The target is the chaperone modulatory protein CbpM from Coxiella burnetii.

Target sequence: MTKQIIKGIIIERSSPLKIDELSQAVHLRREIIIEMVEHRLIEPEGSSPTSWKFDNVCLKRAKIAASFYRDLEINMPGIAIALDLLDKIEHLEQRLRTLERFENQE

Starting nanobody, numbered sequentially along the chain: EVQLVESGGGLVQAGGSLRLSCAASGFVYGIYQRDWYRQAPGKQRVVVASITDWGEDEYSNSVKGRFTISRDNAKNTVYLQMNSLKPEDTAVYYCAADPSYLMYDPQTYWGQGTQVTVSS

Folding the sequences together gives this model.
């Protein structure tokens, strides 16, 4: 019963999360989520913490940021640098995958 | 679970156009690179178009200049505009999604395919 409800919530990842839902998903207090937004680690839609809507990109970034914050004890500016580097790695990996796929079949 | 559903295939005369759509659902925690593949009878499945999350598109030489891939991230949908169709474009067309390199899910997800038949 409870597993199916939890899966249902997870499966609906196309629905934006409110701050309390994000706080629960990444296991950090609201104050830390607010600090992440203030440092632009995540950029929700909306003008205030009660109106913020966090999409799937925000959720992914918040989970990574939370790991750096909680497990590695990195400060917010350091996390911002780390997230930028991870974005660059992902971009380069997608470009590499694309080029290899077309090269290998042409 | 990740699901991809293609639509828009059909029978068309050579020189004609079709627009394929691939709607996605169930993307968990991520950005997915999106591709179109095709498989002619008795042939291997081959990539014809790819698009990164940054909108960078790439095409096989056989379709370059005739096909255009695009994406609408708000709808989790990618499109393949196919112009100047030739009989050799006849195939089952599949959309694919690759998870982020940094995600814990290494597999490519595939749709069911949509038939495109180009008559002379």
């Amino acid at each position: 019963m409870t597993k199916q409800i939890i899966k249902g919530i997870i499966i609906e990842r196309s629905s934006p999360l409110k701050i309390d839902e994000l706080s629960q998903a990444v296991h950090l207090r609201r104050e830390i989520i607010i600090e992440m937004v203030e440092h632009r680690l995540i950029e929700p839609e909306g003008s205030s913490p009660t109106s913020w809507k966090f999409d799937n990109v925000c959720l992914k970034r918040a989970k990574i940021a939370a790991s750096f914050y909680r497990d590695l004890e990195i400060n917010m500016p350091g996390i911002a640098i780390a997230l930028d580097l991870l974005d660059k790695i992902e971009h380069l990996e997608q470009r590499l995958r694309t080029l290899e796929r077309f090269e290998n079949q042409e | 679970e990740v699901q991809l559903v293609e639509s828009g295939g059909g029978l068309v005369q050579a020189g004609g156009s079709l627009r394929l759509s691939c709607a996605a659902s169930g993307f968990v925690y991520g950005i997915y690179q999106r591709d179109w593949y095709r498989q002619a009878p008795g042939k291997q499945r081959v990539v014809v178009a790819s698009i990164t999350d940054w909108g960078e598109d790439e095409y096989s030489n056989s379709v370059k200049g005739r096909f255009t891939i695009s994406r609408d991230n708000a709808k989790n949908t990618v499109y393949l505009q196919m112009n100047s169709l030739k009989p050799e474009d006849t195939a089952v067309y599949y959309c694919a999604a690759d998870p982020s390199y940094l995600m814990y899910d290494p597999q490519t997800y595939w749709g069911q395919g949509t038939q495109v038949t180009v008559s002379s």

Every structure and every change in binding described here is a computed prediction, not a measurement.

Q: Trp54, in the binder's CDR2 loop, rests against the target's Glu90 and His91. Does Trp54Tyr make the binder less effective in predicted binding?

A: Yes, less effective. The mutant has no reliable modelled pose, so its contacts can't be read. The smaller tyrosine ring may cover this stretch of target helix less well than tryptophan does.

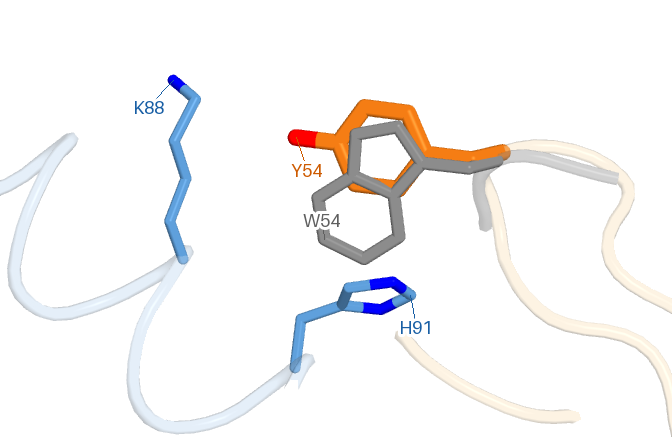
Trp54Tyr near target Lys88 and His91, with the old binder overlaid on the new pose, the old side chain gray, the new one orange and target residues blue. Dashes in these pictures mark polar contacts in a single prediction; the text goes by what most predictions agree on, which may be fewer bonds.

Q: Tyr59, also in CDR2, only grazes the target's Phe102. Can the Tyr59Met mutant out-bind the reference, our best design so far?

A: No, it is predicted to fall short. Its placement on the target is uncertain, and tyrosine's faint contact does little to explain the loss.

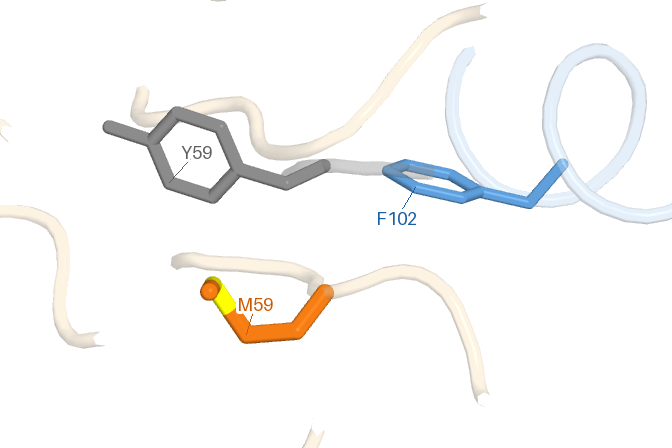
Tyr59Met beside target Phe102.

Q: Trp54Ser puts a small polar side chain where the binder's tryptophan meets target Glu90 and His91. Is binding enhanced?

A: No, predicted binding is diminished, and no dependable pose emerges. With both tyrosine and serine losing ground, this site seems to favor tryptophan's broad, flat surface.

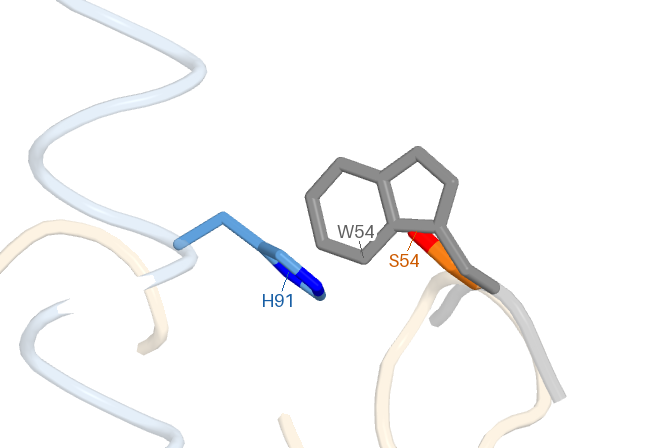
Trp54Ser near target His91, with the old binder overlaid on the new pose.

Q: Ser100, in the binder's CDR3, hydrogen bonds to target Glu90. Suppose we make Ser100Arg. Would this become a poorer binder?

A: Yes, a poorer one in the prediction, with no trustworthy pose. Arginine next to glutamate looks attractive on paper, but such a long side chain may not fit where serine makes a short-range bond.

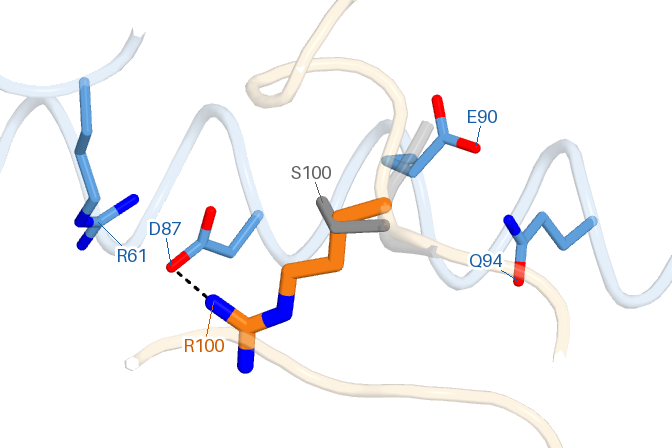
Ser100Arg among target Arg61, Asp87, Glu90 and Gln94, with the old binder overlaid on the new pose.

Q: Val28, in the binder's CDR1, has no consistent contact with the target. Does the nanobody bind better with Val28Thr?

A: Yes, it is predicted to bind better. The pose shifts, and Thr28 settles against target Val57. Elsewhere, binder Ser50 gains a hydrogen bond to target Arg101, while binder Val47 loses its backbone bond to target Gln105. Threonine keeps valine's branched shape but brings a hydroxyl, which may suit a patch bordered by the target's polar Asp55 and Asn56. This mutant becomes the reference.

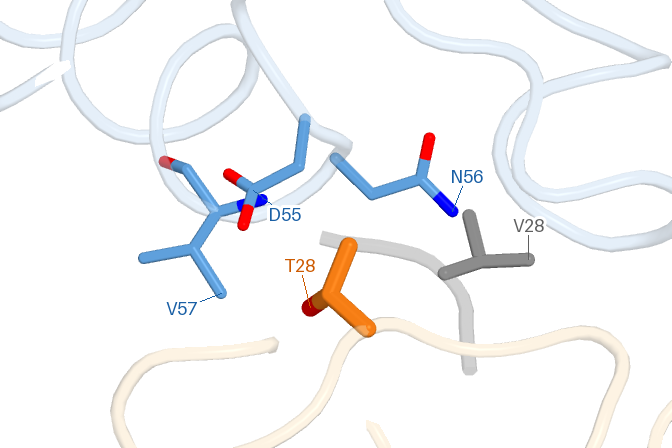
Val28Thr beside target Asp55, Asn56 and Val57, with the old binder overlaid on the new pose.

Q: Glu58, in the binder's CDR2, lies against target Thr98 and Phe102. Does the charge reversal Glu58Lys render the binder less effective?

A: No, it is modelled as about equally effective. Lys58 touches the same residues, perhaps because either side chain offers a stretch of hydrocarbon. The pose shifts, bringing binder Val2 to target Ile6 and the backbone of binder Gly26 and Phe27 to target Gln4. The reference keeps Glu58.

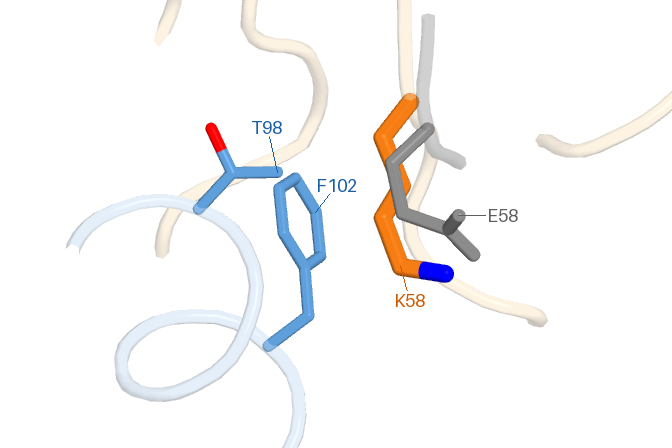
Glu58Lys beside target Thr98 and Phe102.

Q: Asp57, in the binder's CDR2, makes no lasting contact with the target. Can the Asp57Ile mutant out-bind the reference?

A: No, its predicted binding falls far short, and it can't be placed with confidence. Interface contacts don't explain this. Aspartate may support the loop's shape, or a greasy isoleucine may sit poorly at this spot.

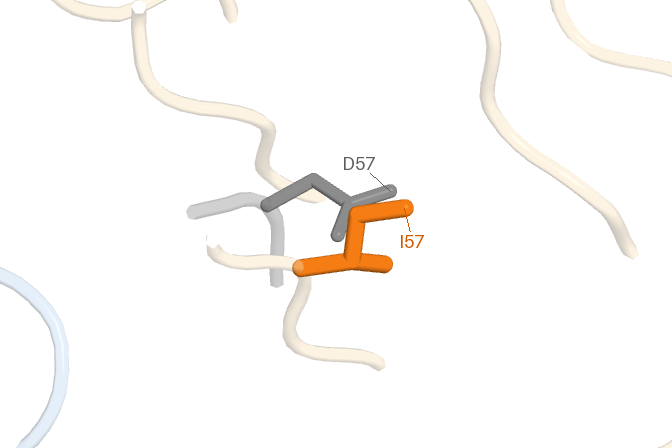
Asp57Ile, with no target residue close enough to be drawn.

Q: Asp53, in the binder's CDR2, hydrogen bonds to target Gln94 through its backbone. Is binding enhanced by Asp53Ser?

A: Yes, computed binding is enhanced. Ser53 keeps the backbone bond and also reaches Gln94 with its hydroxyl, so a small neutral side chain may be the better partner for that amide. Over in CDR1, binder Phe27 now leans on target Asn56, and binder Thr28 bonds to target Asp55 by its side chain and to Asn56 by its backbone. Asp53Ser joins Val28Thr in the reference.

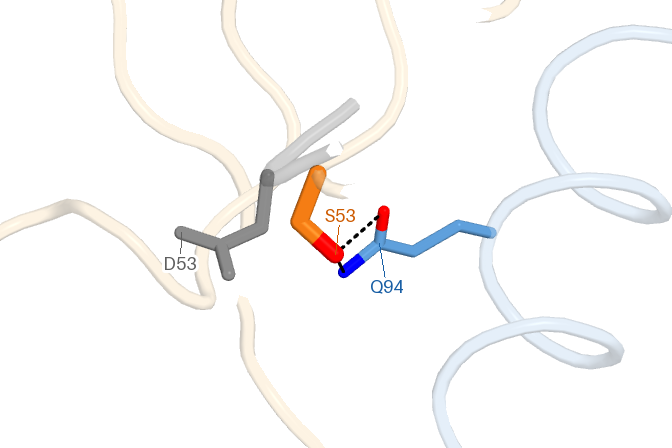
Asp53Ser beside target Gln94.

Q: Met103, in the binder's CDR3, lies across target Asn56, Val57 and Lys60. Suppose Met103Asp were present. Would the binder be poorer for it?

A: Yes, it is expected to be poorer. Asp103 forms a salt bridge with target Lys60 but gives up Asn56 and Val57. The pose shifts, and the CDR1 hydrogen bonds to target Asp55 and Asn56 disappear. The new charge pair apparently can't repay those losses.

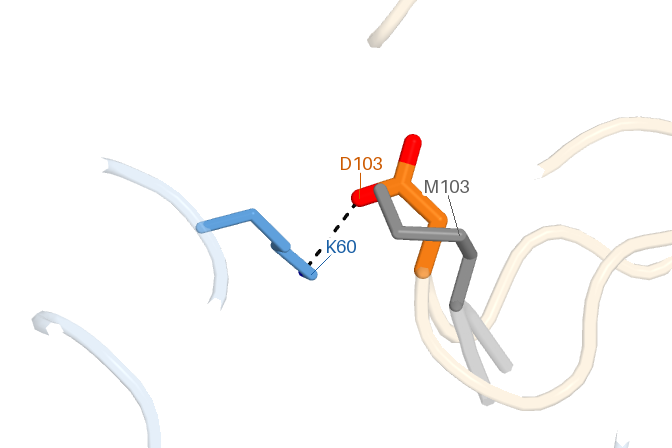
Met103Asp near target Lys60, with the old binder overlaid on the new pose.

Q: The binder's Tyr59 still just brushes target Phe102. Does the nanobody bind better with the larger ring of Tyr59Trp?

A: No, predicted binding is about the same. Trp59 hydrogen bonds to target Gln105 through its backbone, which needs no particular side chain. Other changes may cancel out: binder Ile31 gains contact with target Glu90, for instance, while binder Tyr109 loses its bond to target Arg13. Tyr59 stays.

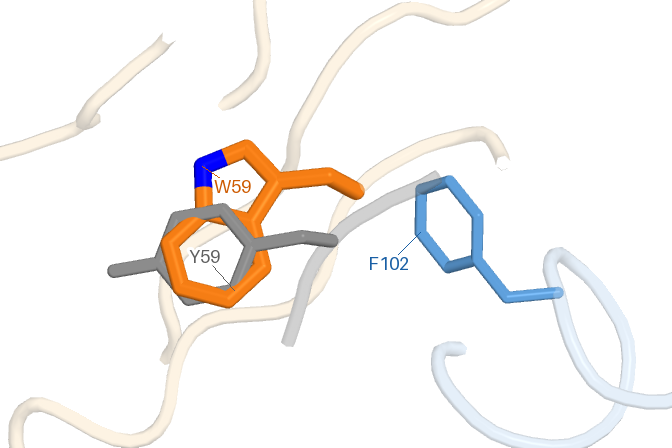
Tyr59Trp beside target Phe102.

Q: Tyr109, in the binder's CDR3, hydrogen bonds to Arg13 on a target strand. Does Tyr109Gly leave the binder less effective?

A: Yes, less effective as modelled. Gly109 makes a backbone-to-backbone bond with target Ile9, and binder Val2 does likewise with target Ile11, but binder Gln33 loses its bond to target Thr98. Removing the whole side chain may loosen the loop and cost more than the backbone pairing returns.

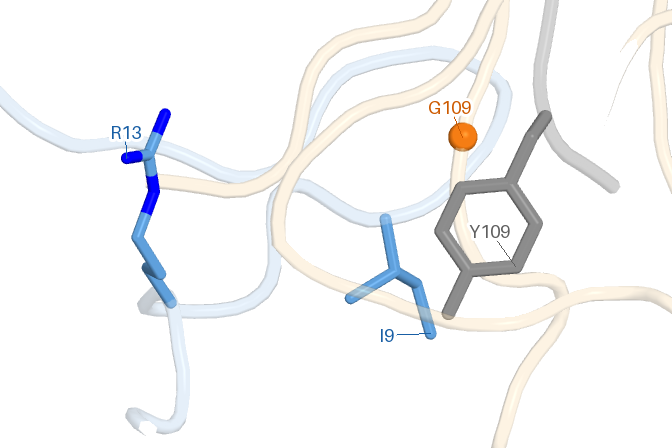
Tyr109Gly near target Ile9 and Arg13.

Q: With Ser53 now in the reference, binder Glu58 still rests on target Thr98 and Phe102. Can a Glu58Lys mutant out-bind this reference?

A: No, this time it is predicted to fall short. Lys58 keeps the same neighbors, so local contacts don't explain the difference. The cost may lie elsewhere: although binder Glu1 picks up target Gln4 and Ile6, binder Phe27, Thr28 and Thr52 lose contacts with target Asn56, Asp55 and Gln94, respectively.

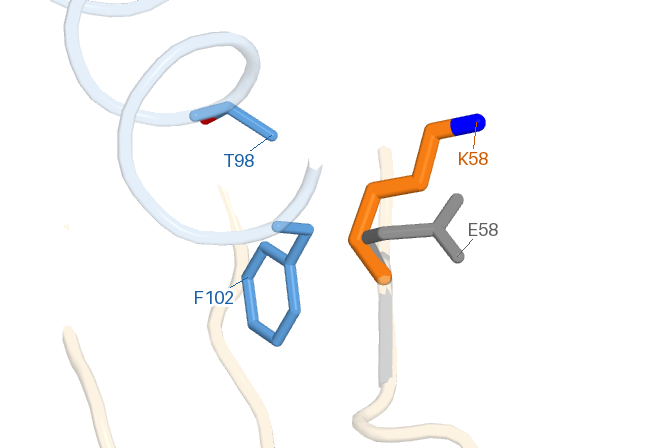
Glu58Lys beside target Thr98 and Phe102, with the old binder overlaid on the new pose.

Q: Binder Tyr59 skims target Phe102 in a reference that now carries Thr28 and Ser53. Is binding enhanced by Tyr59Met in this setting?

A: No, computed binding is essentially unaltered, and the mutation is not kept. Like tryptophan, Met59 bonds to target Gln105 through its backbone. The same mutation set the starting design back, so tolerance here seems to depend on the rest of the interface.

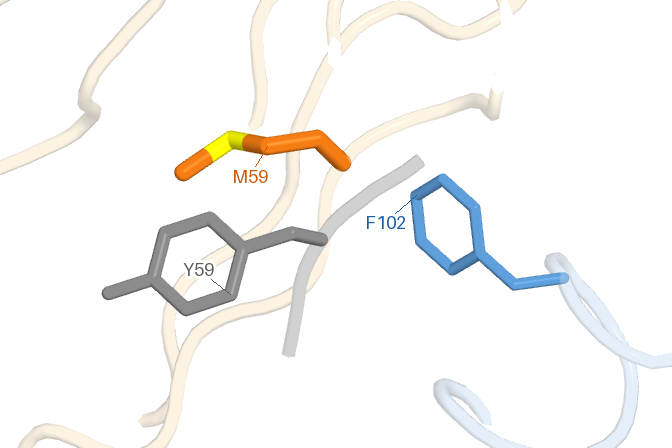
Tyr59Met next to target Phe102.

Q: Suppose Tyr109Trp replaced the binder tyrosine that hydrogen bonds to target Arg13. Would the nanobody become a poorer binder?

A: No, it is predicted to be a slightly better one. Trp109 trades that bond for contact with target Ile6 and Ile11, hydrophobic strand residues that plausibly suit a large ring. Binder Thr28 gains a side-chain bond to target Asn56, while binder Met103 loses touch with that residue. Tyr109Trp is carried into the reference.

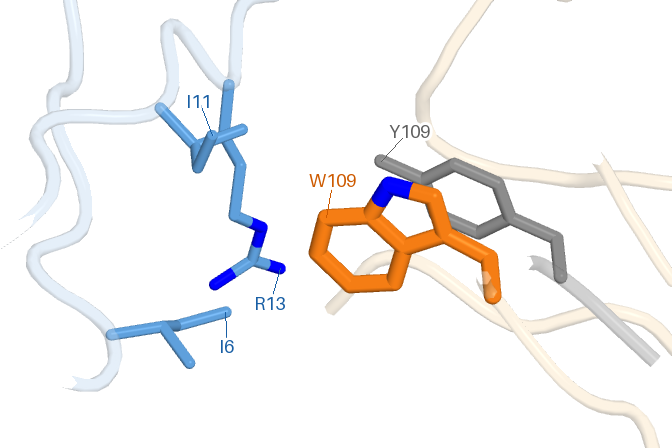
Tyr109Trp among target Ile6, Ile11 and Arg13.

Q: Binder Met103 now sits against target Val57 and Lys60. Does the nanobody bind better with Met103Tyr?

A: No, its modelled binding is worse. Tyr103 touches target Lys60, Ile64 and Glu90 and hydrogen bonds to Asp87, but leaves Val57. Binder Glu56 also loses its salt bridge to target Arg95, and binder Gln33 and Tyr101 lose bonds to target Thr98 and Glu90, respectively. Both aspartate and tyrosine abandon Val57, suggesting that flexible, nonpolar methionine fits this patch with less disturbance.

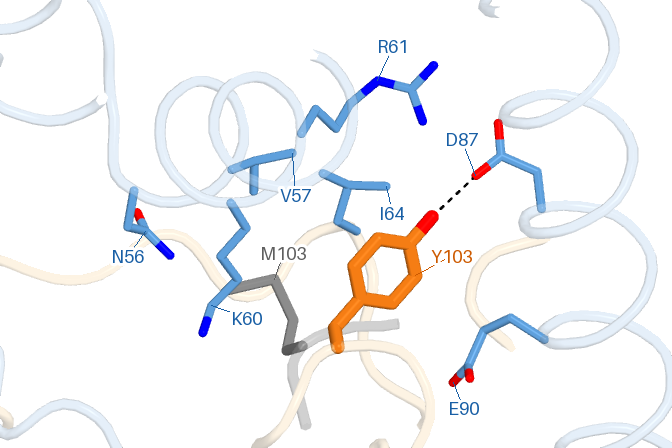
Met103Tyr among target residues including Val57, Lys60, Ile64, Asp87 and Glu90.

Q: Tyr32, in the binder's CDR1, makes only glancing contact with target Gln94. Does Tyr32Gln render the binder less effective?

A: Yes, far less effective in the prediction. Gln32 touches target Gln94 just as lightly, but the surrounding loop changes partners. Binder Thr28 loses its bonds to target Asn56, binder Ile31 leaves target Val57, and binder Phe27 engages target Ile11 and Glu12. The tyrosine ring may serve to hold CDR1 in position.

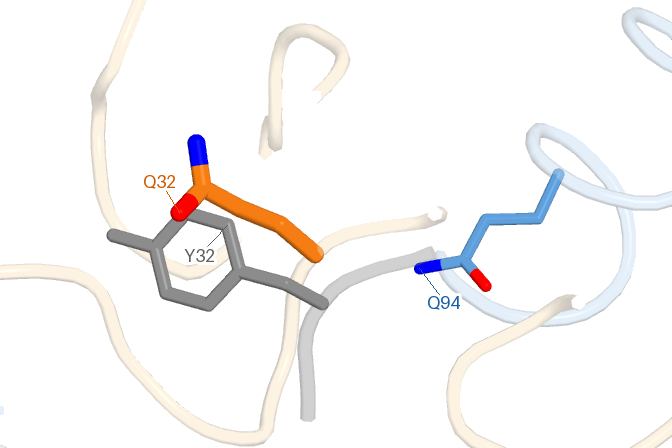
Tyr32Gln beside target Gln94.

The best design overall carries Val28Thr, Asp53Ser and Tyr109Trp. It is predicted to bind far better than the starting nanobody, though confidence in its modelled interface is moderate.

Final sequence: EVQLVESGGGLVQAGGSLRLSCAASGFTYGIYQRDWYRQAPGKQRVVVASITSWGEDEYSNSVKGRFTISRDNAKNTVYLQMNSLKPEDTAVYYCAADPSYLMYDPQTWWGQGTQVTVSS

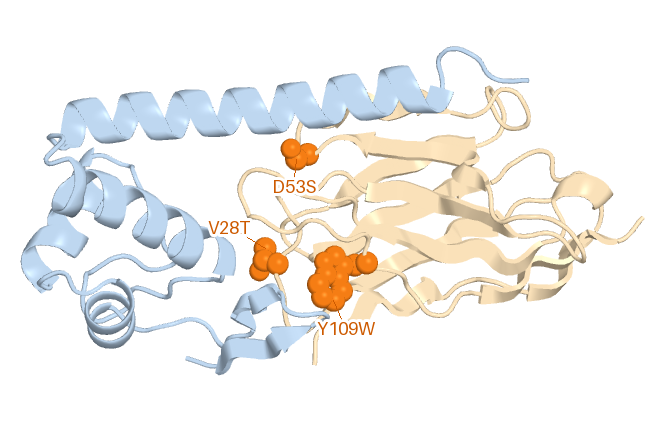
The final complex, with the target pale blue, the binder pale orange and the side chains of Val28Thr, Asp53Ser and Tyr109Trp as orange spheres.

So what does CbpM want from a binder? The predictions favor a largely polar grip on the target helix from Glu90 to Phe102. On the binder, that means small hydroxyl side chains at 53 and 100, facing target Gln94 and Glu90, and tryptophan at 54 against target His91. Binder Asp35 and Asp98 pair with target Arg101, binder Glu56 pairs with target Arg95, and binder Gln33 bonds to target Arg97 and Thr98, though no mutant tests those positions directly.

Away from that helix, the predictions favor a threonine at binder position 28 for target Asn56, a flexible nonpolar methionine at 103 for target Val57 and Lys60, and an aromatic ring at 109, where tryptophan against target Ile6 and Ile11 has a slight edge.

They argue against shrinking the binder's Trp54, putting arginine at 100, stripping 109 to glycine, or trading Met103 for new polar contacts, and the substitutions at 58 and 59 bring no gain. The largest predicted losses come from replacing the binder's Tyr32 and Asp57, so avoid assuming that a residue is free to change just because it has little or no contact with the target.